Shaping an antibody against the flagellar protein FliT

A helical surface crowded with charges poses a chemical problem: acidic and basic side chains lie close together among hydrophobic ones, so a group that attracts one neighbour may repel the next. The flagellar protein FliT from Clostridium presents such a site, and the binder here is an antibody Fv.

Target sequence: MDLKTYLEEFRDITLDTIDAFKKEEYELGDKLLDKRRKTIGRIEEIEYTIEEFRALDGEFQLRDLNKELEYTIEKERQKIRKELDEINLRRNTNNGYNTQNKSVIFSRKI

Starting antibody: VH: QVQLVQSGAEVKKPGASVKVSCKAFGYTEDLRNIHWVRQAPGQGLEWVGWINLYAGSTNYAQKFQGRVTMTRDTSISTAYMELSRLRSDDTAVYYCARSDYSKYALDIWGQGTMVTVSS VL: DIQMTQSPSSVSASVGDRVTIACRASESISNRLNWYQQRPGKAPQLLIYAASNLQSGVPSRFSGSGSGTDFTLTINSLQPEDFATYYCQQAYGASRTFGGGTKLEIK

The predicted pose of the binder on its target:
Amino acid sequence: MDLKTYLEEFRDITLDTIDAFKKEEYELGDKLLDKRRKTIGRIEEIEYTIEEFRALDGEFQLRDLNKELEYTIEKERQKIRKELDEINLRRNTNNGYNTQNKSVIFSRKI
Amino acid sequence: QVQLVQSGAEVKKPGASVKVSCKAFGYTEDLRNIHWVRQAPGQGLEWVGWINLYAGSTNYAQKFQGRVTMTRDTSISTAYMELSRLRSDDTAVYYCARSDYSKYALDIWGQGTMVTVSS
Amino acid sequence: DIQMTQSPSSVSASVGDRVTIACRASESISNRLNWYQQRPGKAPQLLIYAASNLQSGVPSRFSGSGSGTDFTLTINSLQPEDFATYYCQQAYGASRTFGGGTKLEIK
Repeated sequence: MDLKTYLEEFRDITLDTIDAFKKEEYELGDKLLDKRRKTIGRIEEIEYTIEEFRALDGEFQLRDLNKELEYTIEKERQKIRKELDEINLRRNTNNGYNTQNKSVIFSRKI
Repeated sequence: QVQLVQSGAEVKKPGASVKVSCKAFGYTEDLRNIHWVRQAPGQGLEWVGWINLYAGSTNYAQKFQGRVTMTRDTSISTAYMELSRLRSDDTAVYYCARSDYSKYALDIWGQGTMVTVSS
Repeated sequence: DIQMTQSPSSVSASVGDRVTIACRASESISNRLNWYQQRPGKAPQLLIYAASNLQSGVPSRFSGSGSGTDFTLTINSLQPEDFATYYCQQAYGASRTFGGGTKLEIK
């Protein structure tokens, strides 16, 4: 596979990851982050020039997509933190605590 | 499902600046690049540039380098285009449009904003 | 910048005719060529993306072909609603360029 093919794959995985988090499909989003990381590893094994990479990044806007993913994850993190705060407030008044697996997102920063 | 709504018509004198807004309504979470395209009366379409709503990165046509500035406010899904040092040949309808990332094509357009530059 | 040359600048045709419009890029743009229709007084609308793919809702009488530098939009069996101005646009890399347009007039 050449650099362009790997960068197209990286773009598509990043788009799918963004979509998964926006749809609150957090388990799928986590799996796609892992797949994304593996694709980065493959790209790092390819010989290419900075000029080749910059030209393809200009076409695919990979840095912009990475910023969108960061924004999306932070926005979902803030929603989950707010829900946890509301649950903790209810637990303090009702002696109850009901927390889901939403905290996995908090441990994942890009 | 996404609708782009632009600010109203503007009348400016040569040498002034104009700032046109483009606000997205509906399902805006897939909104990435906003392009600006202008059309002088009786003329063809001319690409001005794009801005990415998340990163704020821009790309301008060479013709507009140094006179155009594109900005955005991601929290209200709004893009802005400011054109400075206006000339009479800047008179045009200015459109904003969404770029569909899978197609690299402008699939949703705003209604256009007429900018008239007259002495 | 990549230059886009569109021809003819205008064409007159009758309902039912087959019309072809050409678009040439100054350098190879692969299949990164879009076609837009603009009816009088309206914003442009996407017809074809990636040289040959019809946008959703576009009638099958429209087709696009080409790769590299030479591209064609074809309208089979022209209908009254098809008189409009047609623009090609390159989408190669980070910049965009429109062709000069082709005004389609009904005889």

All structures and outcomes here are computed, with each effect judged by comparing predicted interfaces, and none is measured. Numbering is sequential along each chain, without a standard antibody scheme. Each step mutates the parent, meaning the best design so far, and is compared with it.

Light-chain Arg32, in CDR-L1, forms a salt bridge with target Glu59 but lies near the like-charged Arg11. What does Arg32Trp do to the interaction? It is predicted to loosen it greatly. The variant finds no reliable placement, which suggests that the salt bridge outweighs the nearby repulsion.

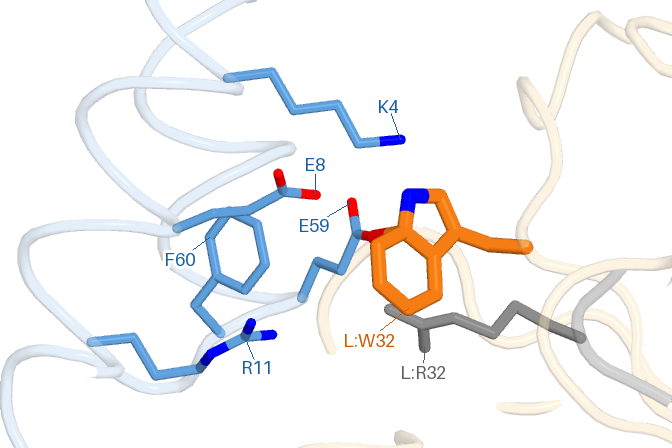
Light-chain Arg32Trp, with the old side chain in gray, the new one in orange and target residues including Glu8, Arg11 and Glu59 in blue. Throughout, dashed lines are the polar contacts of just the one model drawn; some don't hold up in repeat predictions, and the text doesn't count them.

Heavy-chain Ser57, in CDR-H2, hydrogen bonds to target Asp64. Would Ser57Glu make the binder better, together with light-chain Arg32Asn at the Glu59 salt bridge? Probably not; it looks far worse. No convincing complex emerges. An acid facing Asp64 and the lost positive charge are both plausible causes, and this step cannot separate them.

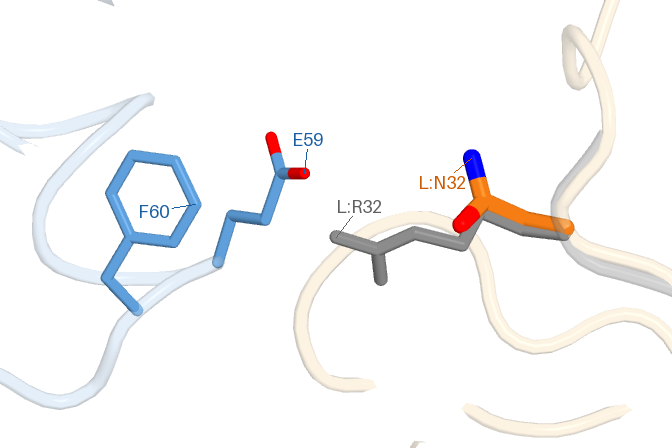
Light-chain Arg32Asn beside target Glu59 and Phe60.

Consider heavy-chain Ser99Glu, at a CDR-H3 position with no consistent target contact. Does it raise, lower or preserve predicted binding? It raises it, and the variant becomes the parent. The glutamate only grazes target Gln61. Elsewhere, heavy-chain Tyr104 gains a hydrogen bond to the backbone of target Glu59, while CDR-H1 loses salt bridges to target Lys22 and Lys75. These contacts do not readily explain the gain, which may be indirect.

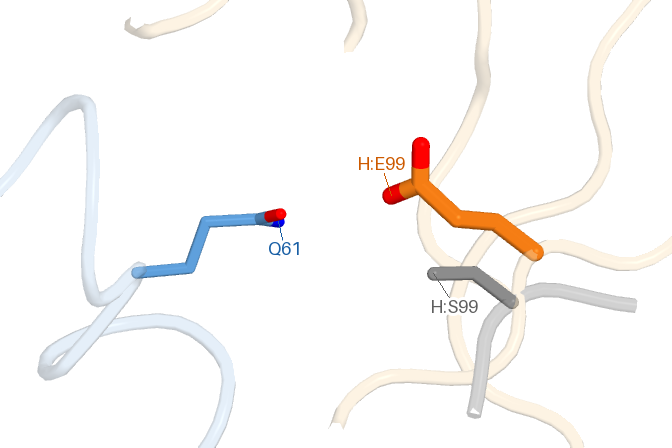
Heavy-chain Ser99Glu with target Gln61.

Heavy-chain Ala55, in CDR-H2, rests against target Asp64 and Lys67. Does Ala55Tyr help or hurt? It hurts badly in the prediction. The antibody has no dependable pose, probably because a large ring cannot fit where a methyl group meets the helix.

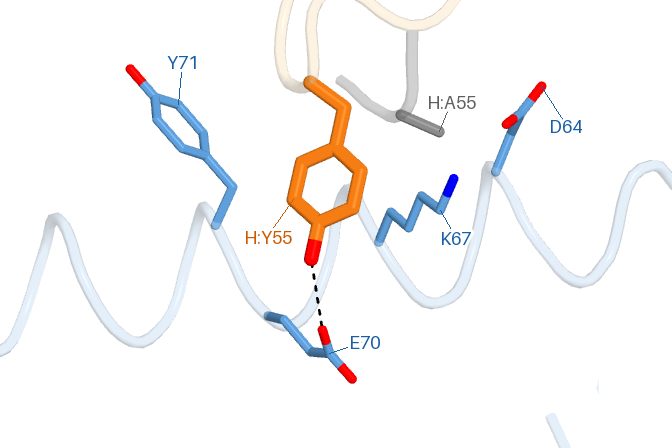
Heavy-chain Ala55Tyr near target Asp64, Lys67 and Tyr71.

Heavy-chain Tyr101, in CDR-H3, lies against target Arg11, Leu15, Phe60 and Leu65 and hydrogen bonds to the Phe60 backbone. What does Tyr101Val do when joined by heavy-chain Ala55Leu, beside target Asp64 and Lys67? The pair sharply loosens the modelled interaction. No clear binding mode remains. Crowding at position 55, lost ring contacts at 101, or both could be responsible.

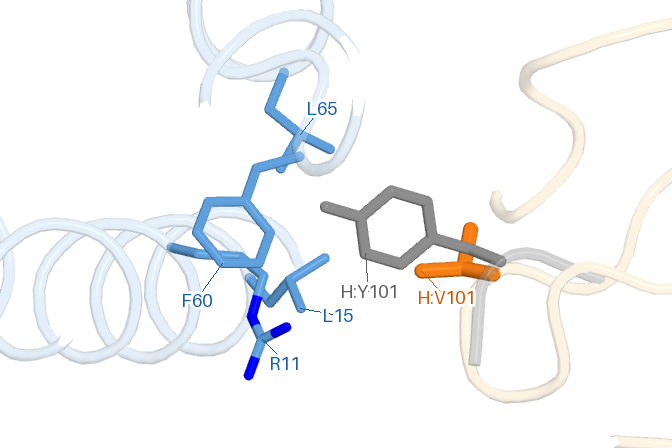
Heavy-chain Tyr101Val among target Arg11, Leu15, Phe60 and Leu65.

Heavy-chain Tyr54, in CDR-H2, leans on target Glu68 and Tyr71. Would Tyr54Phe improve the binder? Probably, yes, and the mutation joins Ser99Glu in the parent. The ring keeps those contacts and adds target Lys67. Among other shifts, heavy-chain Asp30 regains its salt bridge with target Lys22 as heavy-chain Glu29 loses its own. The hydroxyl may have been costly to bury without a partner.

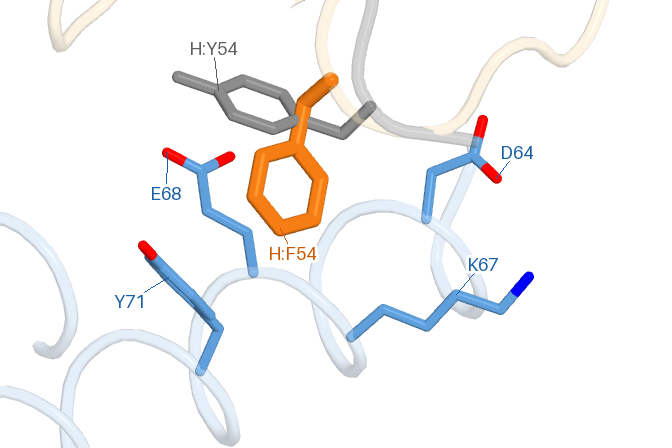
Heavy-chain Tyr54Phe with target Lys67, Glu68 and Tyr71.

Consider heavy-chain Ala55Gly, which removes the methyl group now touching target Asp64. Is predicted binding raised, lowered or preserved? It is lowered. Glycine scarcely reaches Asp64 and Lys67, and distant polar contacts with target Lys4 and Glu8 disappear. Given the tyrosine result, alanine seems to fill a small space, and it may also steady the loop.

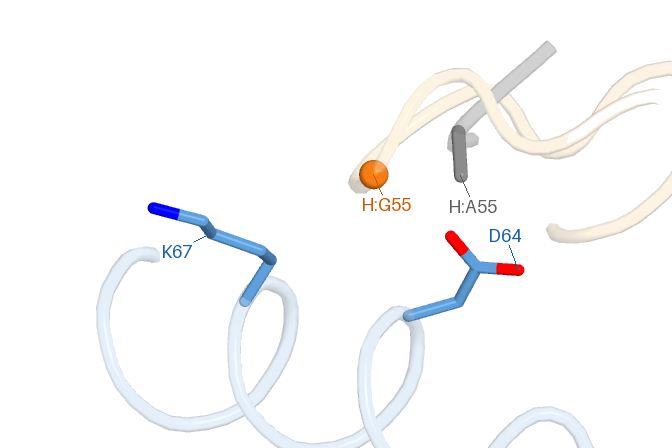
Heavy-chain Ala55Gly beside target Asp64 and Lys67.

Heavy-chain Tyr104, in CDR-H3, hydrogen bonds to target Glu8 and Arg11 and lies against the latter. Does Tyr104Arg help or hurt? It is predicted to hurt severely. The arginine contacts target Phe60 and pairs with Glu59, but it sits near Arg11, and light-chain Arg32 loses its own bridge to Glu59. The new charge appears to take a neighbour's partner while adding repulsion.

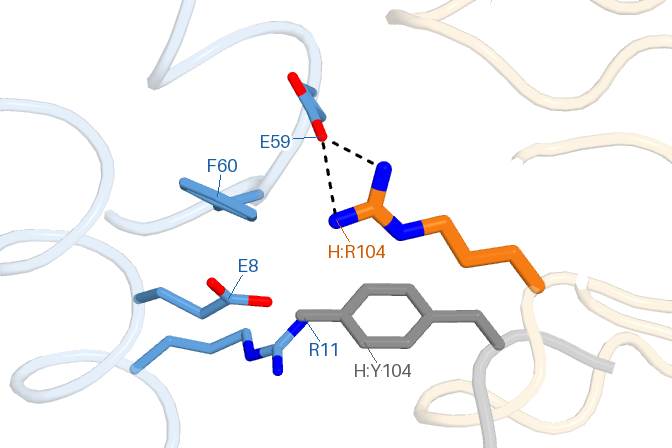
Heavy-chain Tyr104Arg among target Glu8, Arg11, Glu59 and Phe60.

In the current parent, heavy-chain Tyr101 touches target Arg11, Leu15 and Leu65, and hydrogen bonds to Gln61 and, through its backbone, to Arg11. What does Tyr101Trp do to the interaction? It is expected to loosen it. Tryptophan contacts Leu15, Gln61 and Leu65 but gives up the hydrogen bonds and the hold on Arg11. A larger ring apparently cannot make up for them.

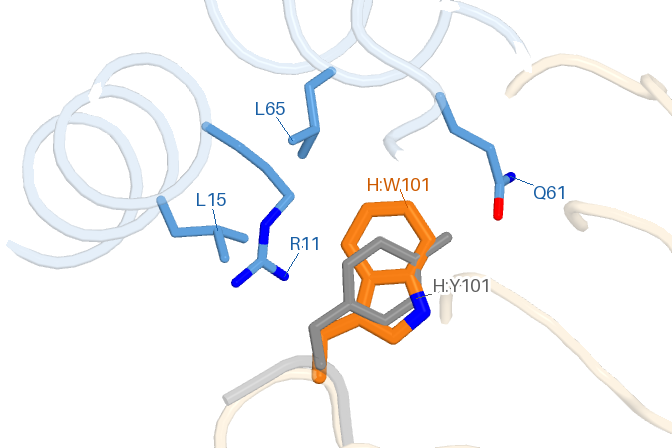
Heavy-chain Tyr101Trp with target Arg11, Leu15, Gln61 and Leu65.

Heavy-chain Phe54 sits against target Lys67, Glu68 and Tyr71. Would Phe54Arg make the binder better? Probably not; it looks much worse. The variant cannot be placed with confidence. Although Glu68 offers an opposite charge, this patch seems to prefer a ring, and Lys67 may repel arginine.

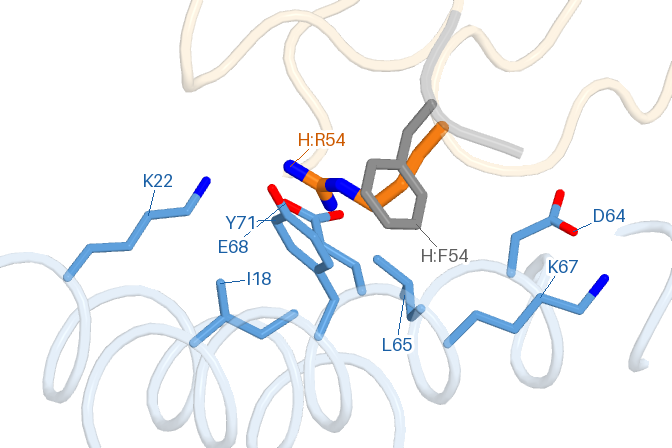
Heavy-chain Phe54Arg with target residues including Lys67, Glu68 and Tyr71.

Consider heavy-chain Tyr104Phe, where the tyrosine hydrogen bonds to target Glu8 and Arg11. Does it raise, lower or preserve computed binding? It roughly preserves it, and the parent keeps tyrosine. Phenylalanine lies against target Arg11 and Phe60 without the hydrogen bonds, so the ring probably matters more than the hydroxyl.

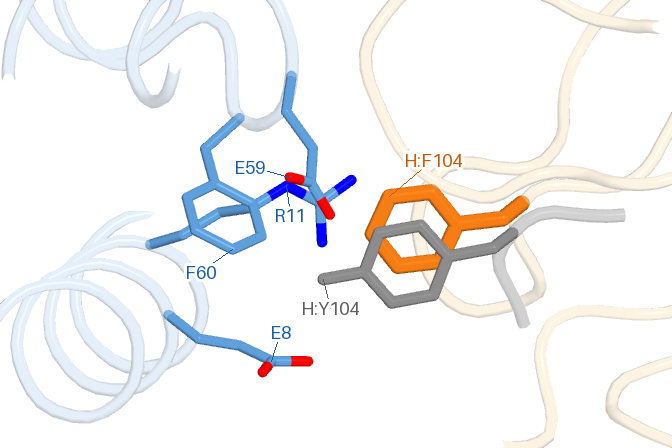
Heavy-chain Tyr104Phe near target Glu8, Arg11 and Phe60.

Heavy-chain Arg32, in CDR-H1, touches target Leu65 and forms a salt bridge with Glu68, close to the like-charged Lys22. Does Arg32Phe help or hurt? It hurts the modelled binding greatly. No trustworthy pose results, which suggests that hydrophobic contact is a poor substitute for the pairing with Glu68.

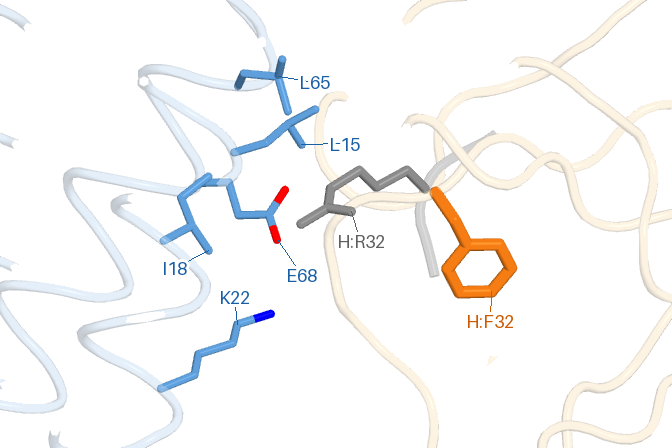
Heavy-chain Arg32Phe near target Lys22, Leu65 and Glu68.

What does heavy-chain Ser57Tyr do, in place of the serine that hydrogen bonds to target Asp64? It loosens the predicted interaction drastically. The complex has no well-defined arrangement. Tyrosine carries its hydroxyl much farther out, so the position likely needs a short side chain, a reading that also fits the earlier pair containing Ser57Glu.

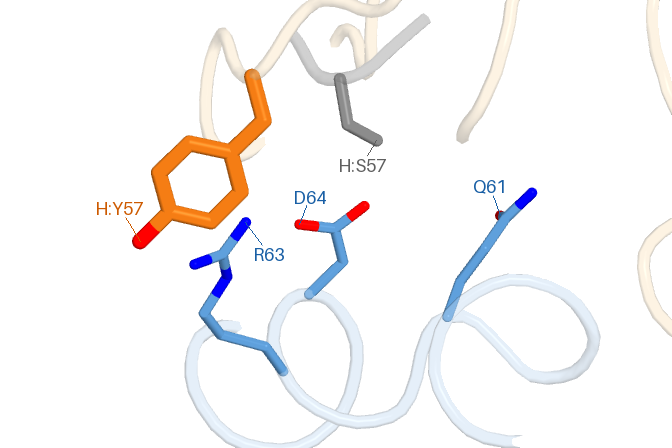
Heavy-chain Ser57Tyr beside target Gln61, Arg63 and Asp64.

Heavy-chain Ser102, in CDR-H3, has no lasting target contact, while light-chain Tyr92, in CDR-L3, touches and hydrogen bonds to target Lys4. Would Ser102Arg with Tyr92Trp make the binder better? Probably, yes, and both enter the parent. The arginine lies against target Leu15 and forms salt bridges with Asp16 and Asp19. The tryptophan stays against Lys4 without the hydrogen bond, and the backbone of light-chain Gly93 gains one to target Glu59. Reaching the acidic patch is a plausible explanation, but neither mutation is tested alone.

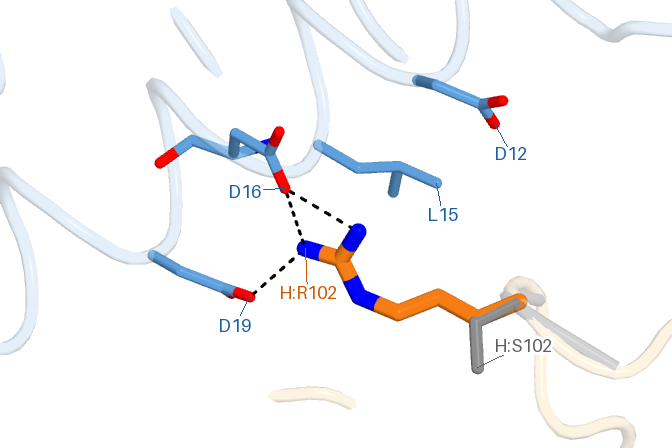
Heavy-chain Ser102Arg with target Asp12, Leu15, Asp16 and Asp19.

Consider heavy-chain Asp30Asn with light-chain Gly93Tyr. The aspartate, in CDR-H1, pairs with target Lys22 near the like-charged Asp19, and the glycine, in CDR-L3, makes that backbone bond to target Glu59. Does predicted binding rise, fall or hold? It holds about level, and the parent stays. Asparagine hydrogen bonds to Lys22 and tyrosine rests on Glu59. Light-chain Ala94 gains a backbone bond to Glu59, while light-chain Arg32 loses its bridge there. Gains and losses may simply cancel.

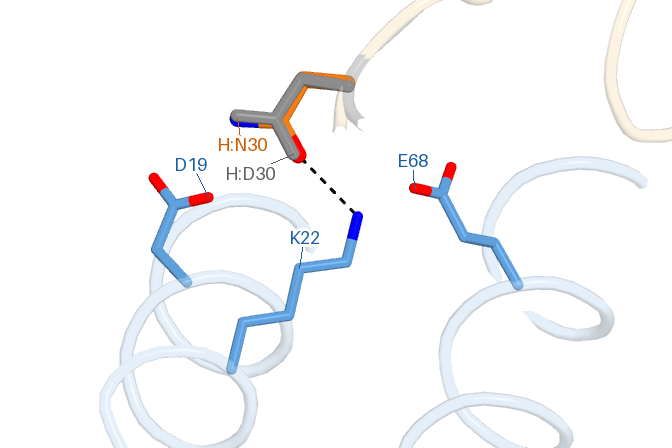
Heavy-chain Asp30Asn near target Asp19, Lys22 and Glu68.

The best design in the series carries heavy-chain Tyr54Phe, Ser99Glu and Ser102Arg with light-chain Tyr92Trp. It ranks far above the start, and its interface is predicted with confidence.

Its sequence: VH: QVQLVQSGAEVKKPGASVKVSCKAFGYTEDLRNIHWVRQAPGQGLEWVGWINLFAGSTNYAQKFQGRVTMTRDTSISTAYMELSRLRSDDTAVYYCAREDYRKYALDIWGQGTMVTVSS VL: DIQMTQSPSSVSASVGDRVTIACRASESISNRLNWYQQRPGKAPQLLIYAASNLQSGVPSRFSGSGSGTDFTLTINSLQPEDFATYYCQQAWGASRTFGGGTKLEIK

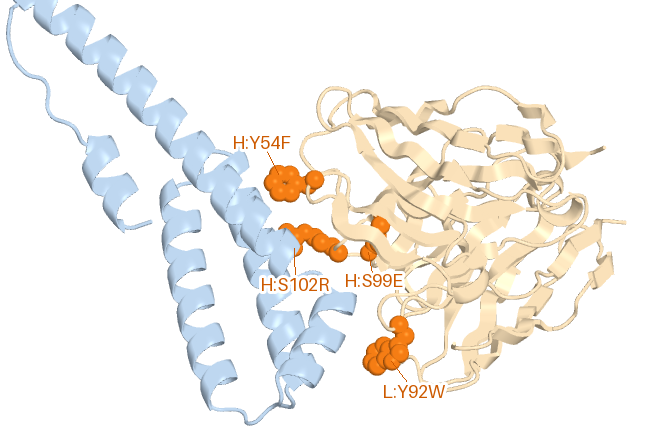
The whole final complex, with the target in pale blue, the binder in pale orange and the side chains that differ from the start as orange spheres.

The predictions favor a binder that sets well-fitted rings against FliT and matches the charges around them. On the heavy chain, they prefer phenylalanine at 54 against target Lys67, Glu68 and Tyr71, tyrosine at 101 against target Arg11, Leu15 and Leu65, and either ring at 104. Facing target Asp64, they favor small heavy-chain residues, alanine at 55 and serine at 57. Arginine is preferred at position 32 of both chains, the heavy-chain one pairing with target Glu68 and the light-chain one with target Glu8 and Glu59. Heavy-chain Glu99 helps for unclear reasons, and heavy-chain Arg102, reaching target Asp16 and Asp19, is favored in company with light-chain Trp92.

The predictions argue against trading either Arg32 for an aromatic residue. On the heavy chain, they also disfavor bulk at 55 or 57, glycine at 55, tryptophan at 101 and arginine in place of the rings at 54 or 104.